A nanobody against a DUF4325 domain-containing protein from Paenibacillus

Target, a DUF4325 domain-containing protein: MVMIKVIDHVNQCYSNSDGDVIRVLIAEYLGKGQKVSVSFDKIDSVSTSFVNSAFIDLLEVYTFDMIRQLLGFTDSSKSINDLIKKRFSFEVNERNTLLNV
Starting nanobody: QVQLQESGGGLVQAGGSLTLSCAVSGLISSIDAMGWFRQAPGKEREFVAAIYWSDGSTYYTDSVKGRFTISRDNAKNTVFLQMNSLKPEDTAVYYCAAEELWLFPYTPSPNFWDYWGQGTQVTVSS

Computed backbone of the complex, before any changes:
Amino acid sequence: MVMIKVIDHVNQCYSNSDGDVIRVLIAEYLGKGQKVSVSFDKIDSVSTSFVNSAFIDLLEVYTFDMIRQLLGFTDSSKSINDLIKKRFSFEVNERNTLLNV
Amino acid sequence: QVQLQESGGGLVQAGGSLTLSCAVSGLISSIDAMGWFRQAPGKEREFVAAIYWSDGSTYYTDSVKGRFTISRDNAKNTVFLQMNSLKPEDTAVYYCAAEELWLFPYTPSPNFWDYWGQGTQVTVSS
């Protein structure tokens, strides 16, 4: 399993372009079918824009099953985890248009 | 909304077996996964095993593969952890947990899980 430390690649987790940096790194491993863990060590908070571009936009290329089988998170606060979970839950429900919420 | 009650813990000699049970009540239809975590003295809570409610797919931490089995009953209100070939390092408080949307089964973090039981002690003597 490969680890990507967010702090090593971006100065802050605010903008879509911050998230794009992380998404490109993740996608290299997902494209090979390799497991990747994203570490939020020393990261206090992230924006919705960052989460969307870093993680949610992976759904444009990869299925949710593939993402949840290969992508993981470590050293993240509960608030960061809750935002990631909320964003994926919403997007998975939207893409699955035959289901009621 | 979801309530979890563990049972089956106790003292067992190394090499022995033990079965943990977790009774689930409340809004069971909202649950995507059930799992077991454990916390040894002085350590952080760690993932042991989990099962997806819909298709029964199972996941285990490496140290328990081949020795522990997670399962659910046909009534789907109880989850079991069968623990065989127990070792002293398996000594911990074992927690049942439930999750409405279980993401990332390869790096399961307790911070992603919403519902927890109170824990049951498992002690493995040499």

Every structure and every binding outcome below is a computed estimate, still to be tested by experiment. Residues are numbered sequentially along each chain.

1. L103Y + P105F + F112L. Binding to the target is compared with that of the baseline, here the starting design, and the prediction is a loss. All three swaps fall in CDR3. In the baseline, L103 lies against the target's F64, K85 and F88, P105 touches its R68, and F112 covers F73 and N81 while its backbone hydrogen-bonds to K85. The model gives the variant no reliable pose, so the loss can't be traced to any one swap. The baseline stays.

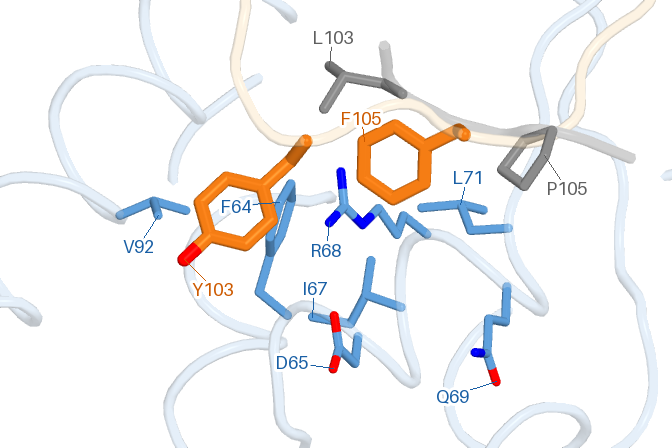
Binder swaps L103Y and P105F (old side chains gray, new ones orange) near target residues F64, R68 and L71 (blue), with the variant laid onto the earlier pose. In every panel, a dashed line is a polar contact in that particular model; a bond that most other predictions lack is treated as absent in the text.

2. F104D. Set against the baseline, this design is predicted to match it. F104, in CDR3, rests on a broad patch of the target: R68, L71, G72, F73, I84 and F88. Aspartate is smaller and charged, so parity is surprising. The variant's pose is uncertain, and the contacts don't explain the result. The swap is not carried forward.

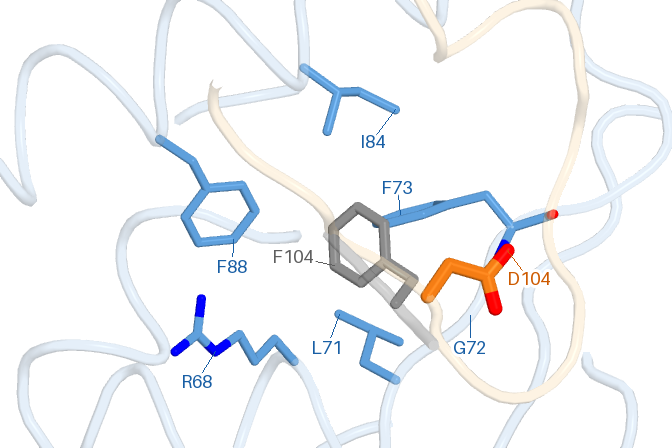
Binder swap F104D beside target residues R68, L71, F73, I84 and F88.

3. L101W. The bond with the target is predicted to be weaker than in the baseline. L101, also in CDR3, sits against S89 on a target helix. Tryptophan is much larger, and one possible reading is that its bulk is hard to place there. With no dependable pose for the variant, that remains a guess. The baseline is unchanged.

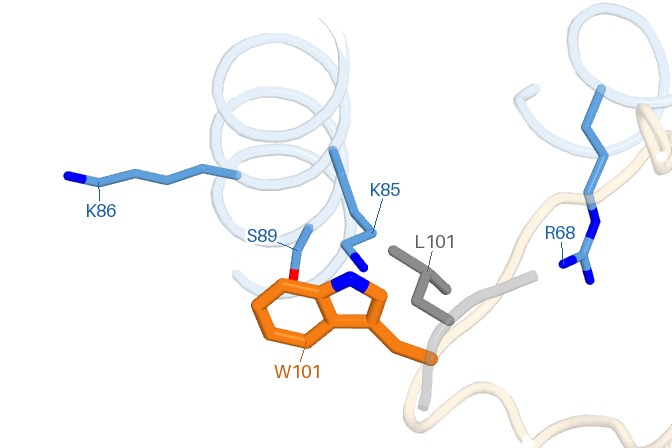
Binder swap L101W near target residues R68, K85 and S89, with the variant laid onto the earlier pose.

4. Y52S + L101M + F104G. This is probably a much better binder, by prediction. Y52, in CDR2, had packed on the target's R68; S52 makes no steady contact. G104 gives up nearly all of F104's broad patch and only grazes R68. M101, however, reaches F64, F88 and V92 as well as S89. Nearby, L103 and T107 now pack on F73, and Y106 hydrogen-bonds to K35. Methionine's long nonpolar chain probably suits the greasy F64, F88 and V92, but the three swaps came together and the gain can't be divided among them. All three are carried forward in the new baseline.

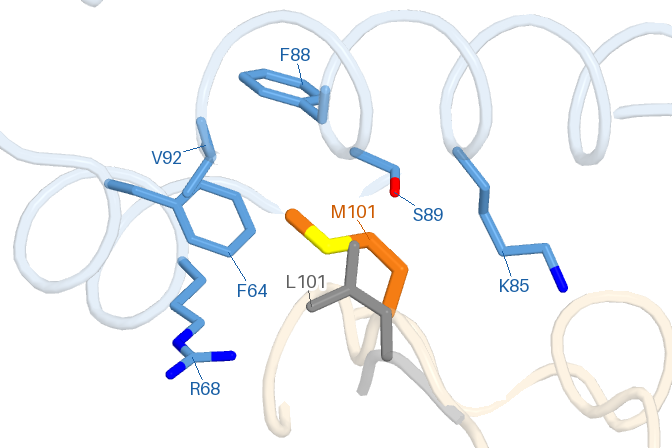
Binder swap L101M beside target residues F64, F88, S89 and V92.

5. E99A + M101L + G104F. Predicted binding to the target is severely impaired. Two swaps restore residues of the starting design, while E99A is new. In the baseline, E99 forms a salt bridge with the target's K85, M101 covers F64, F88, S89 and V92, and G104 scarcely meets R68. Alanine has no charge to offer K85, which may contribute. The pose is unreliable, though, and the swaps can't be separated. The baseline stays.

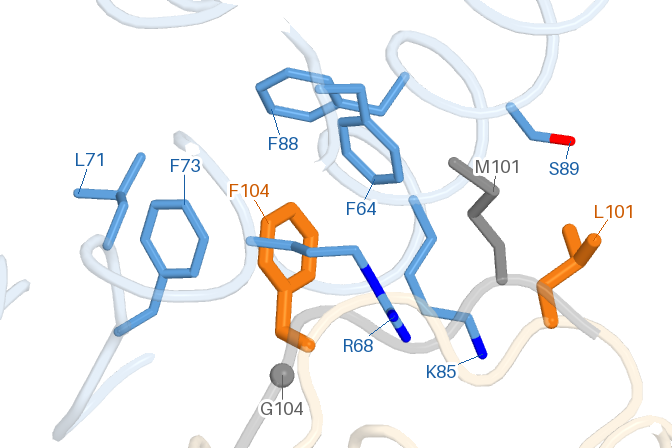
Binder swaps M101L and G104F near target residues F64, R68, F73, K85 and F88.

6. W102F. Binding to the target is examined for this single swap, and the prediction is a large loss relative to the baseline. W102's recorded contact is a hydrogen bond from its backbone to the target's R68. Phenylalanine has the same backbone, so that contact alone doesn't explain the drop, and the variant has no trustworthy pose to consult. The swap is dropped.

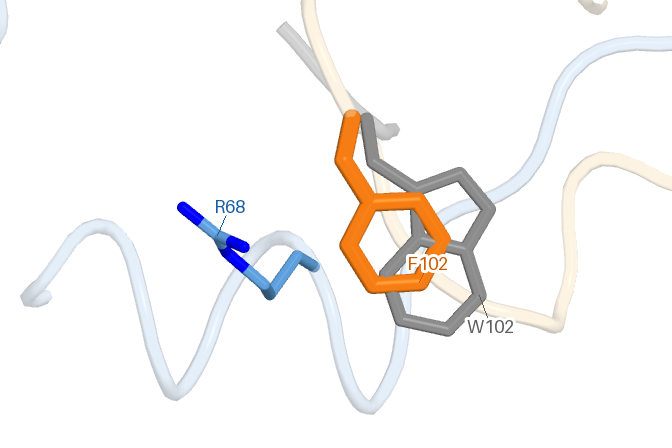
Binder swap W102F beside target residue R68.

7. S54R + L103N + P105E. Set against the baseline, this design is predicted to fall far short. S54 and P105 had only brushed the target's R68, while L103 packed on F64, F73 and K85. The whole pose now shifts. N103 hydrogen-bonds to S89 through both backbone and side chain, E105 lies on F64 and V92, and R54 finds no steady partner. Y106 and P108 gain packing on R68, and S109 hydrogen-bonds to the backbone of F73. In exchange, D32 loses its salt bridge with R68, and M101 leaves F64 and F88. The new polar contacts probably don't repay the lost charge pairing and nonpolar packing. The baseline stays.

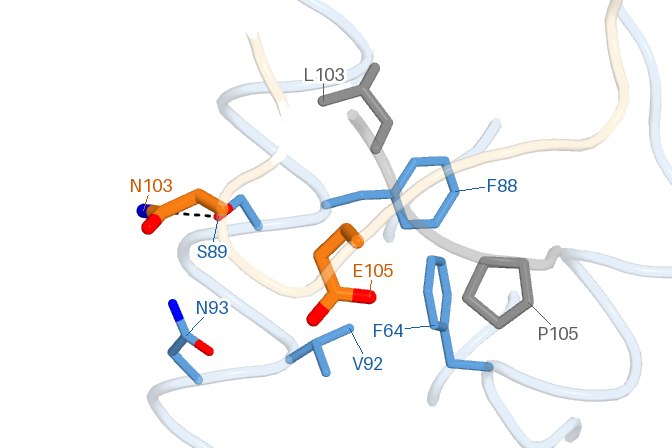
Binder swaps L103N and P105E near target residues F64, F88, S89 and V92, with the old binder laid onto the new pose.

8. D32T + M101V + L103Y. The bond with the target is predicted to be far weaker than in the baseline. D32, in CDR1, pairs its negative charge with the target's R68; M101 and L103 cover the nonpolar ground around F64. Threonine is neutral and can't keep the salt bridge, a likely part of the loss. No firm pose emerges, so the shares of the other two swaps stay unknown. None is kept.

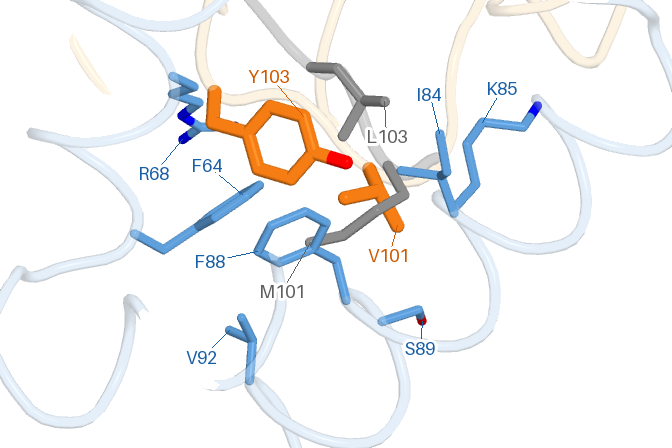
Binder swaps M101V and L103Y near target residues F64, K85, F88 and S89, with the variant laid onto the earlier pose.

9. D114W. This is probably a much worse binder, by prediction. D114, near the end of CDR3, forms salt bridges with the target's K78 and K85, despite the like charge of D82 close by. W114 merely grazes K85. A neutral ring can't replace a negative charge between two lysines, which probably accounts for much of the loss. The baseline keeps its aspartate.

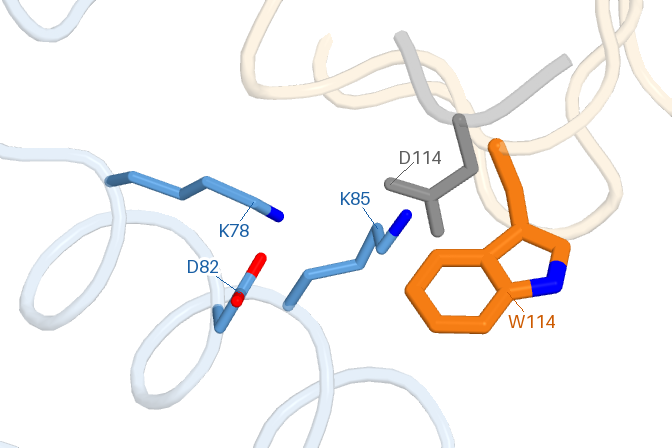
Binder swap D114W among target residues K78, D82 and K85.

10. D32N + E99F + D114V. Predicted binding to the target is badly impaired. Each swap removes an acid that the baseline pairs with a basic target residue: D32 with R68, E99 with K85, and D114 with K78 and K85. The likely reason is the loss of these charge pairs, although the variant's pose is too uncertain to show what replaces them, and the swaps aren't tested apart here. The baseline stays.

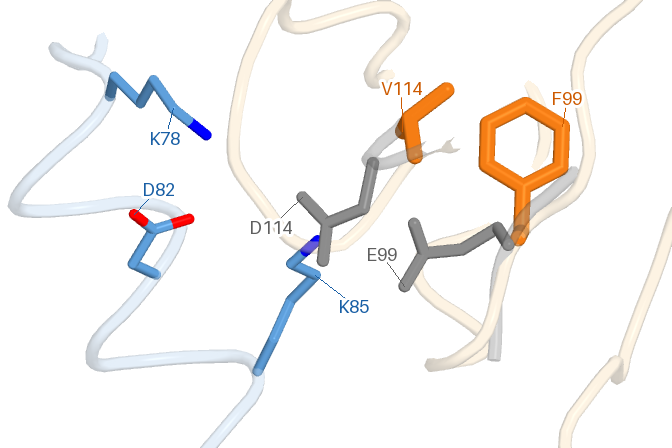
Binder swaps E99F and D114V near target residues K78, D82 and K85, with the variant laid onto the earlier pose.

11. T107I. Binding to the target is examined for this swap, and the prediction is a large loss against the baseline. T107's side chain hydrogen-bonds to the backbone of the target's F73 and also packs on that residue. I107 keeps the packing but, having no polar group in its side chain, can't keep the hydrogen bond. L103 and F112 also leave F73, while L103 gains F88 and N111 gains K78. The missing hydrogen bond is the likeliest cause. The swap is not kept.

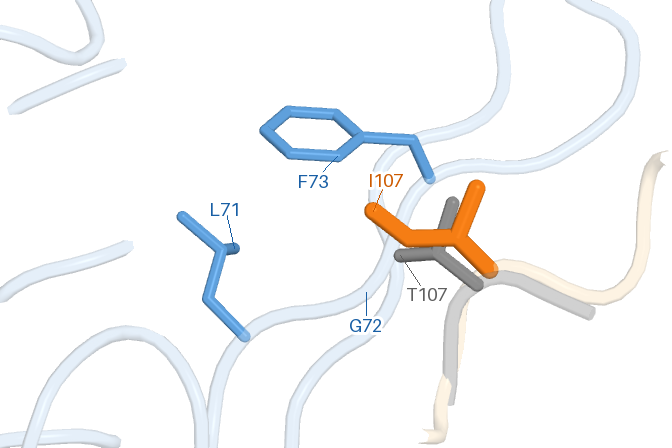
Binder swap T107I beside target residues L71, G72 and F73.

12. L103H + F112T + D114T. Set against the baseline, this design is predicted to do far worse. L103 had packed on the target's F64, F73 and K85, and F112 on F73, N81 and K85, while D114 bridged K78 and K85. Threonine at 114 removes the charge, as tryptophan did, and that probably hurts. With no reliable pose, the effects of H103 and T112 can't be told apart. The baseline stays.

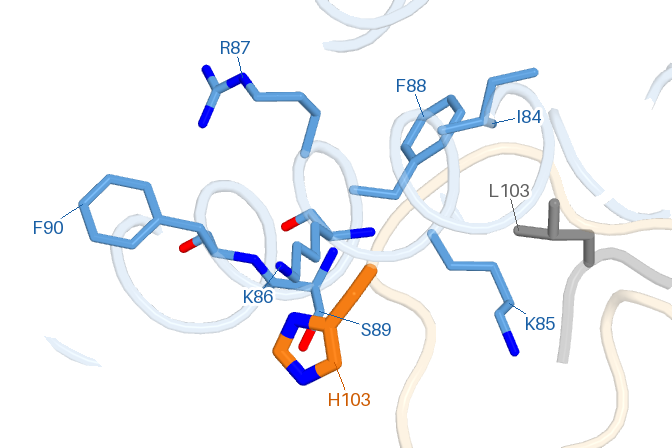
Binder swap L103H near target residues I84, K85, F88 and S89, with the variant laid onto the earlier pose.

13. G104D. The bond with the target is predicted to be much weaker than in the baseline. G104 hardly touches the target, and D104 gains packing on G72. Meanwhile E99 no longer packs on K85, and M101 loses F88 and V92. Adding a side chain here may disturb those neighbors. Aspartate at 104 had matched the starting design, so its effect appears to depend on the surrounding residues. Glycine stays.

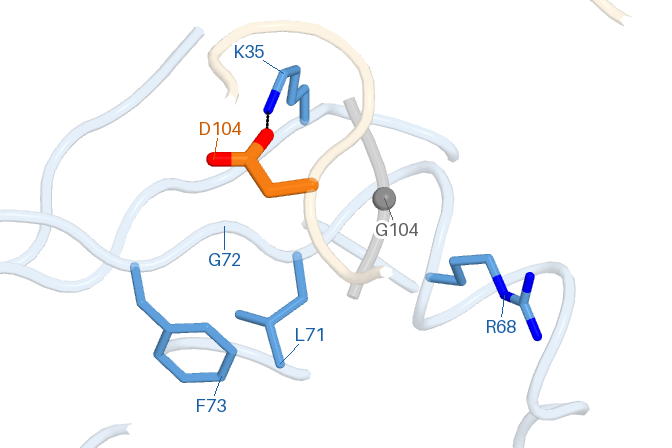
Binder swap G104D near target residues R68, L71, G72 and F73.

14. M101Y. This is probably a much worse binder, by prediction. M101 spans the target's F64, F88, S89 and V92, whereas Y101 keeps only S89 and adds K85. L103 picks up F88, but E99 stops packing on K85. The bulkier, more polar ring probably serves this nonpolar patch less well than methionine. The baseline is unchanged.

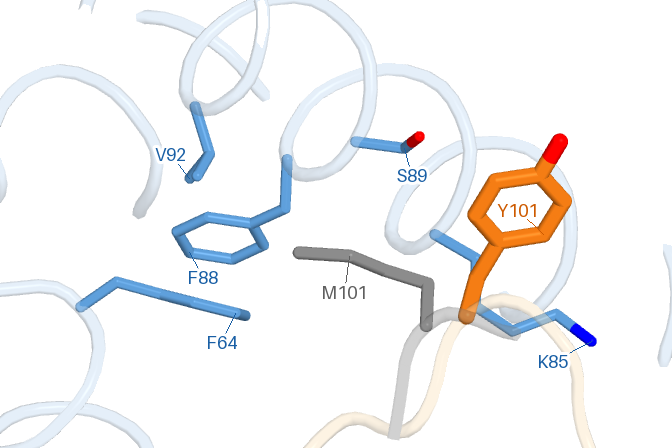
Binder swap M101Y beside target residues F64, K85, F88, S89 and V92.

15. F112S. Predicted binding to the target is greatly improved. F112 had packed on F73, N81 and K85; S112 touches only N81, yet its backbone still hydrogen-bonds to K85. Around it, L103 trades F64 for I84, and N111 gains packing on K78. A small polar residue may simply suit the polar surroundings of N81 and K85 better than a large ring, though the contacts alone don't account for so large a gain. The swap is carried forward, giving a new baseline.

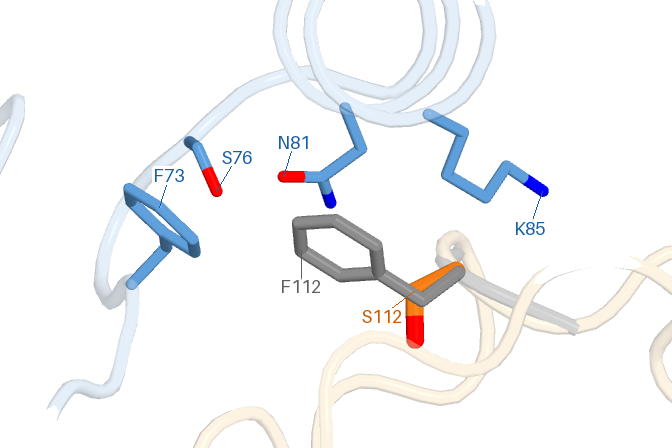
Binder swap F112S near target residues F73, S76, N81 and K85.

16. Y106F + T107V + S112Y. Binding to the target is compared with the new baseline, and the prediction is a large loss. Y106 had packed on M1, K35 and Q69 and hydrogen-bonded to K35; F106 meets only G72. V107 has no steady contact, so T107's hold on F73 is gone. Y112 packs on N81 and K85 and keeps the backbone hydrogen bond. L103 returns to F64 and gains F88 but leaves I84, and G104 forms a backbone-to-backbone hydrogen bond with R68. E99 no longer packs on K85, and D114 loses its salt bridge with K78. Phenylalanine and valine lack the side-chain polar groups they replace, a probable factor, but the swaps aren't separated. The baseline stands.

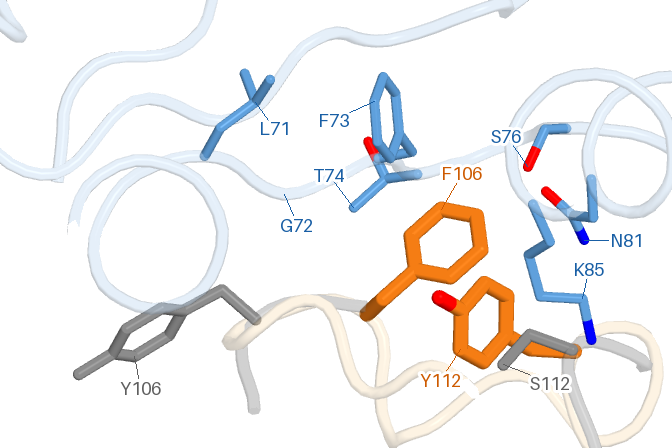
Binder swaps Y106F and S112Y near target residues G72, F73, N81 and K85.

The best design is therefore the starting nanobody with Y52S, L101M, F104G and F112S, predicted to bind far more strongly than the start.

Final design: QVQLQESGGGLVQAGGSLTLSCAVSGLISSIDAMGWFRQAPGKEREFVAAISWSDGSTYYTDSVKGRFTISRDNAKNTVFLQMNSLKPEDTAVYYCAAEEMWLGPYTPSPNSWDYWGQGTQVTVSS

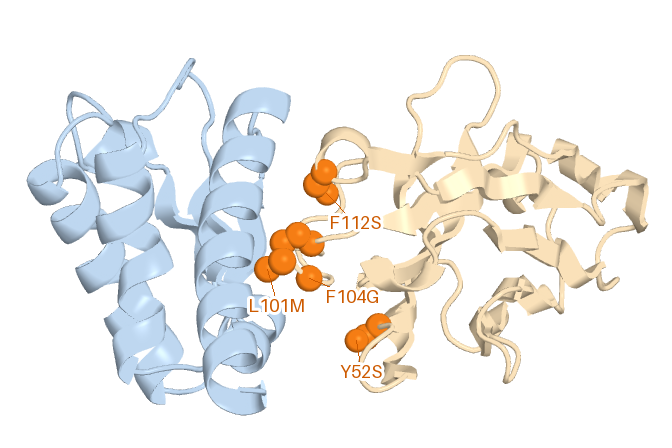
The whole final complex, with the target pale blue, the binder pale orange and the side chains that differ from the start shown as orange spheres.

What this target wants from a binder

The predictions favor acids facing the target's basic residues: D32 toward R68, E99 toward K85, and D114 toward K78 and K85. Replacing D114 alone is costly; at 32 and 99 the evidence comes only from combined swaps.

Position 101 favors a flexible nonpolar chain over F64, F88 and S89. Methionine arrived in a winning combination, while tryptophan and tyrosine each did worse alone. L103 also serves nonpolar ground, around F73 and I84, and every design that replaced it fell, always alongside other swaps.

Position 107 calls for a side chain that can both hydrogen-bond to F73's backbone and pack on F73, as threonine does. Y106 appears useful for its reach to M1, K35 and Q69, though it was never tested alone. W102 is best kept, for reasons the contacts don't reveal. N111, never varied, hydrogen-bonds to N81 and to the backbone of S76.

Small residues are favored at 104 and 112. Glycine at 104 came in with other swaps, but adding aspartate to that improved design was costly. Serine at 112 helped on its own, with its backbone still bonded to K85.

What to avoid, on these predictions, is neutralizing the acids, placing bulky rings at 101, or judging a swap by the area it covers: both improvements gave up a phenylalanine's broad packing.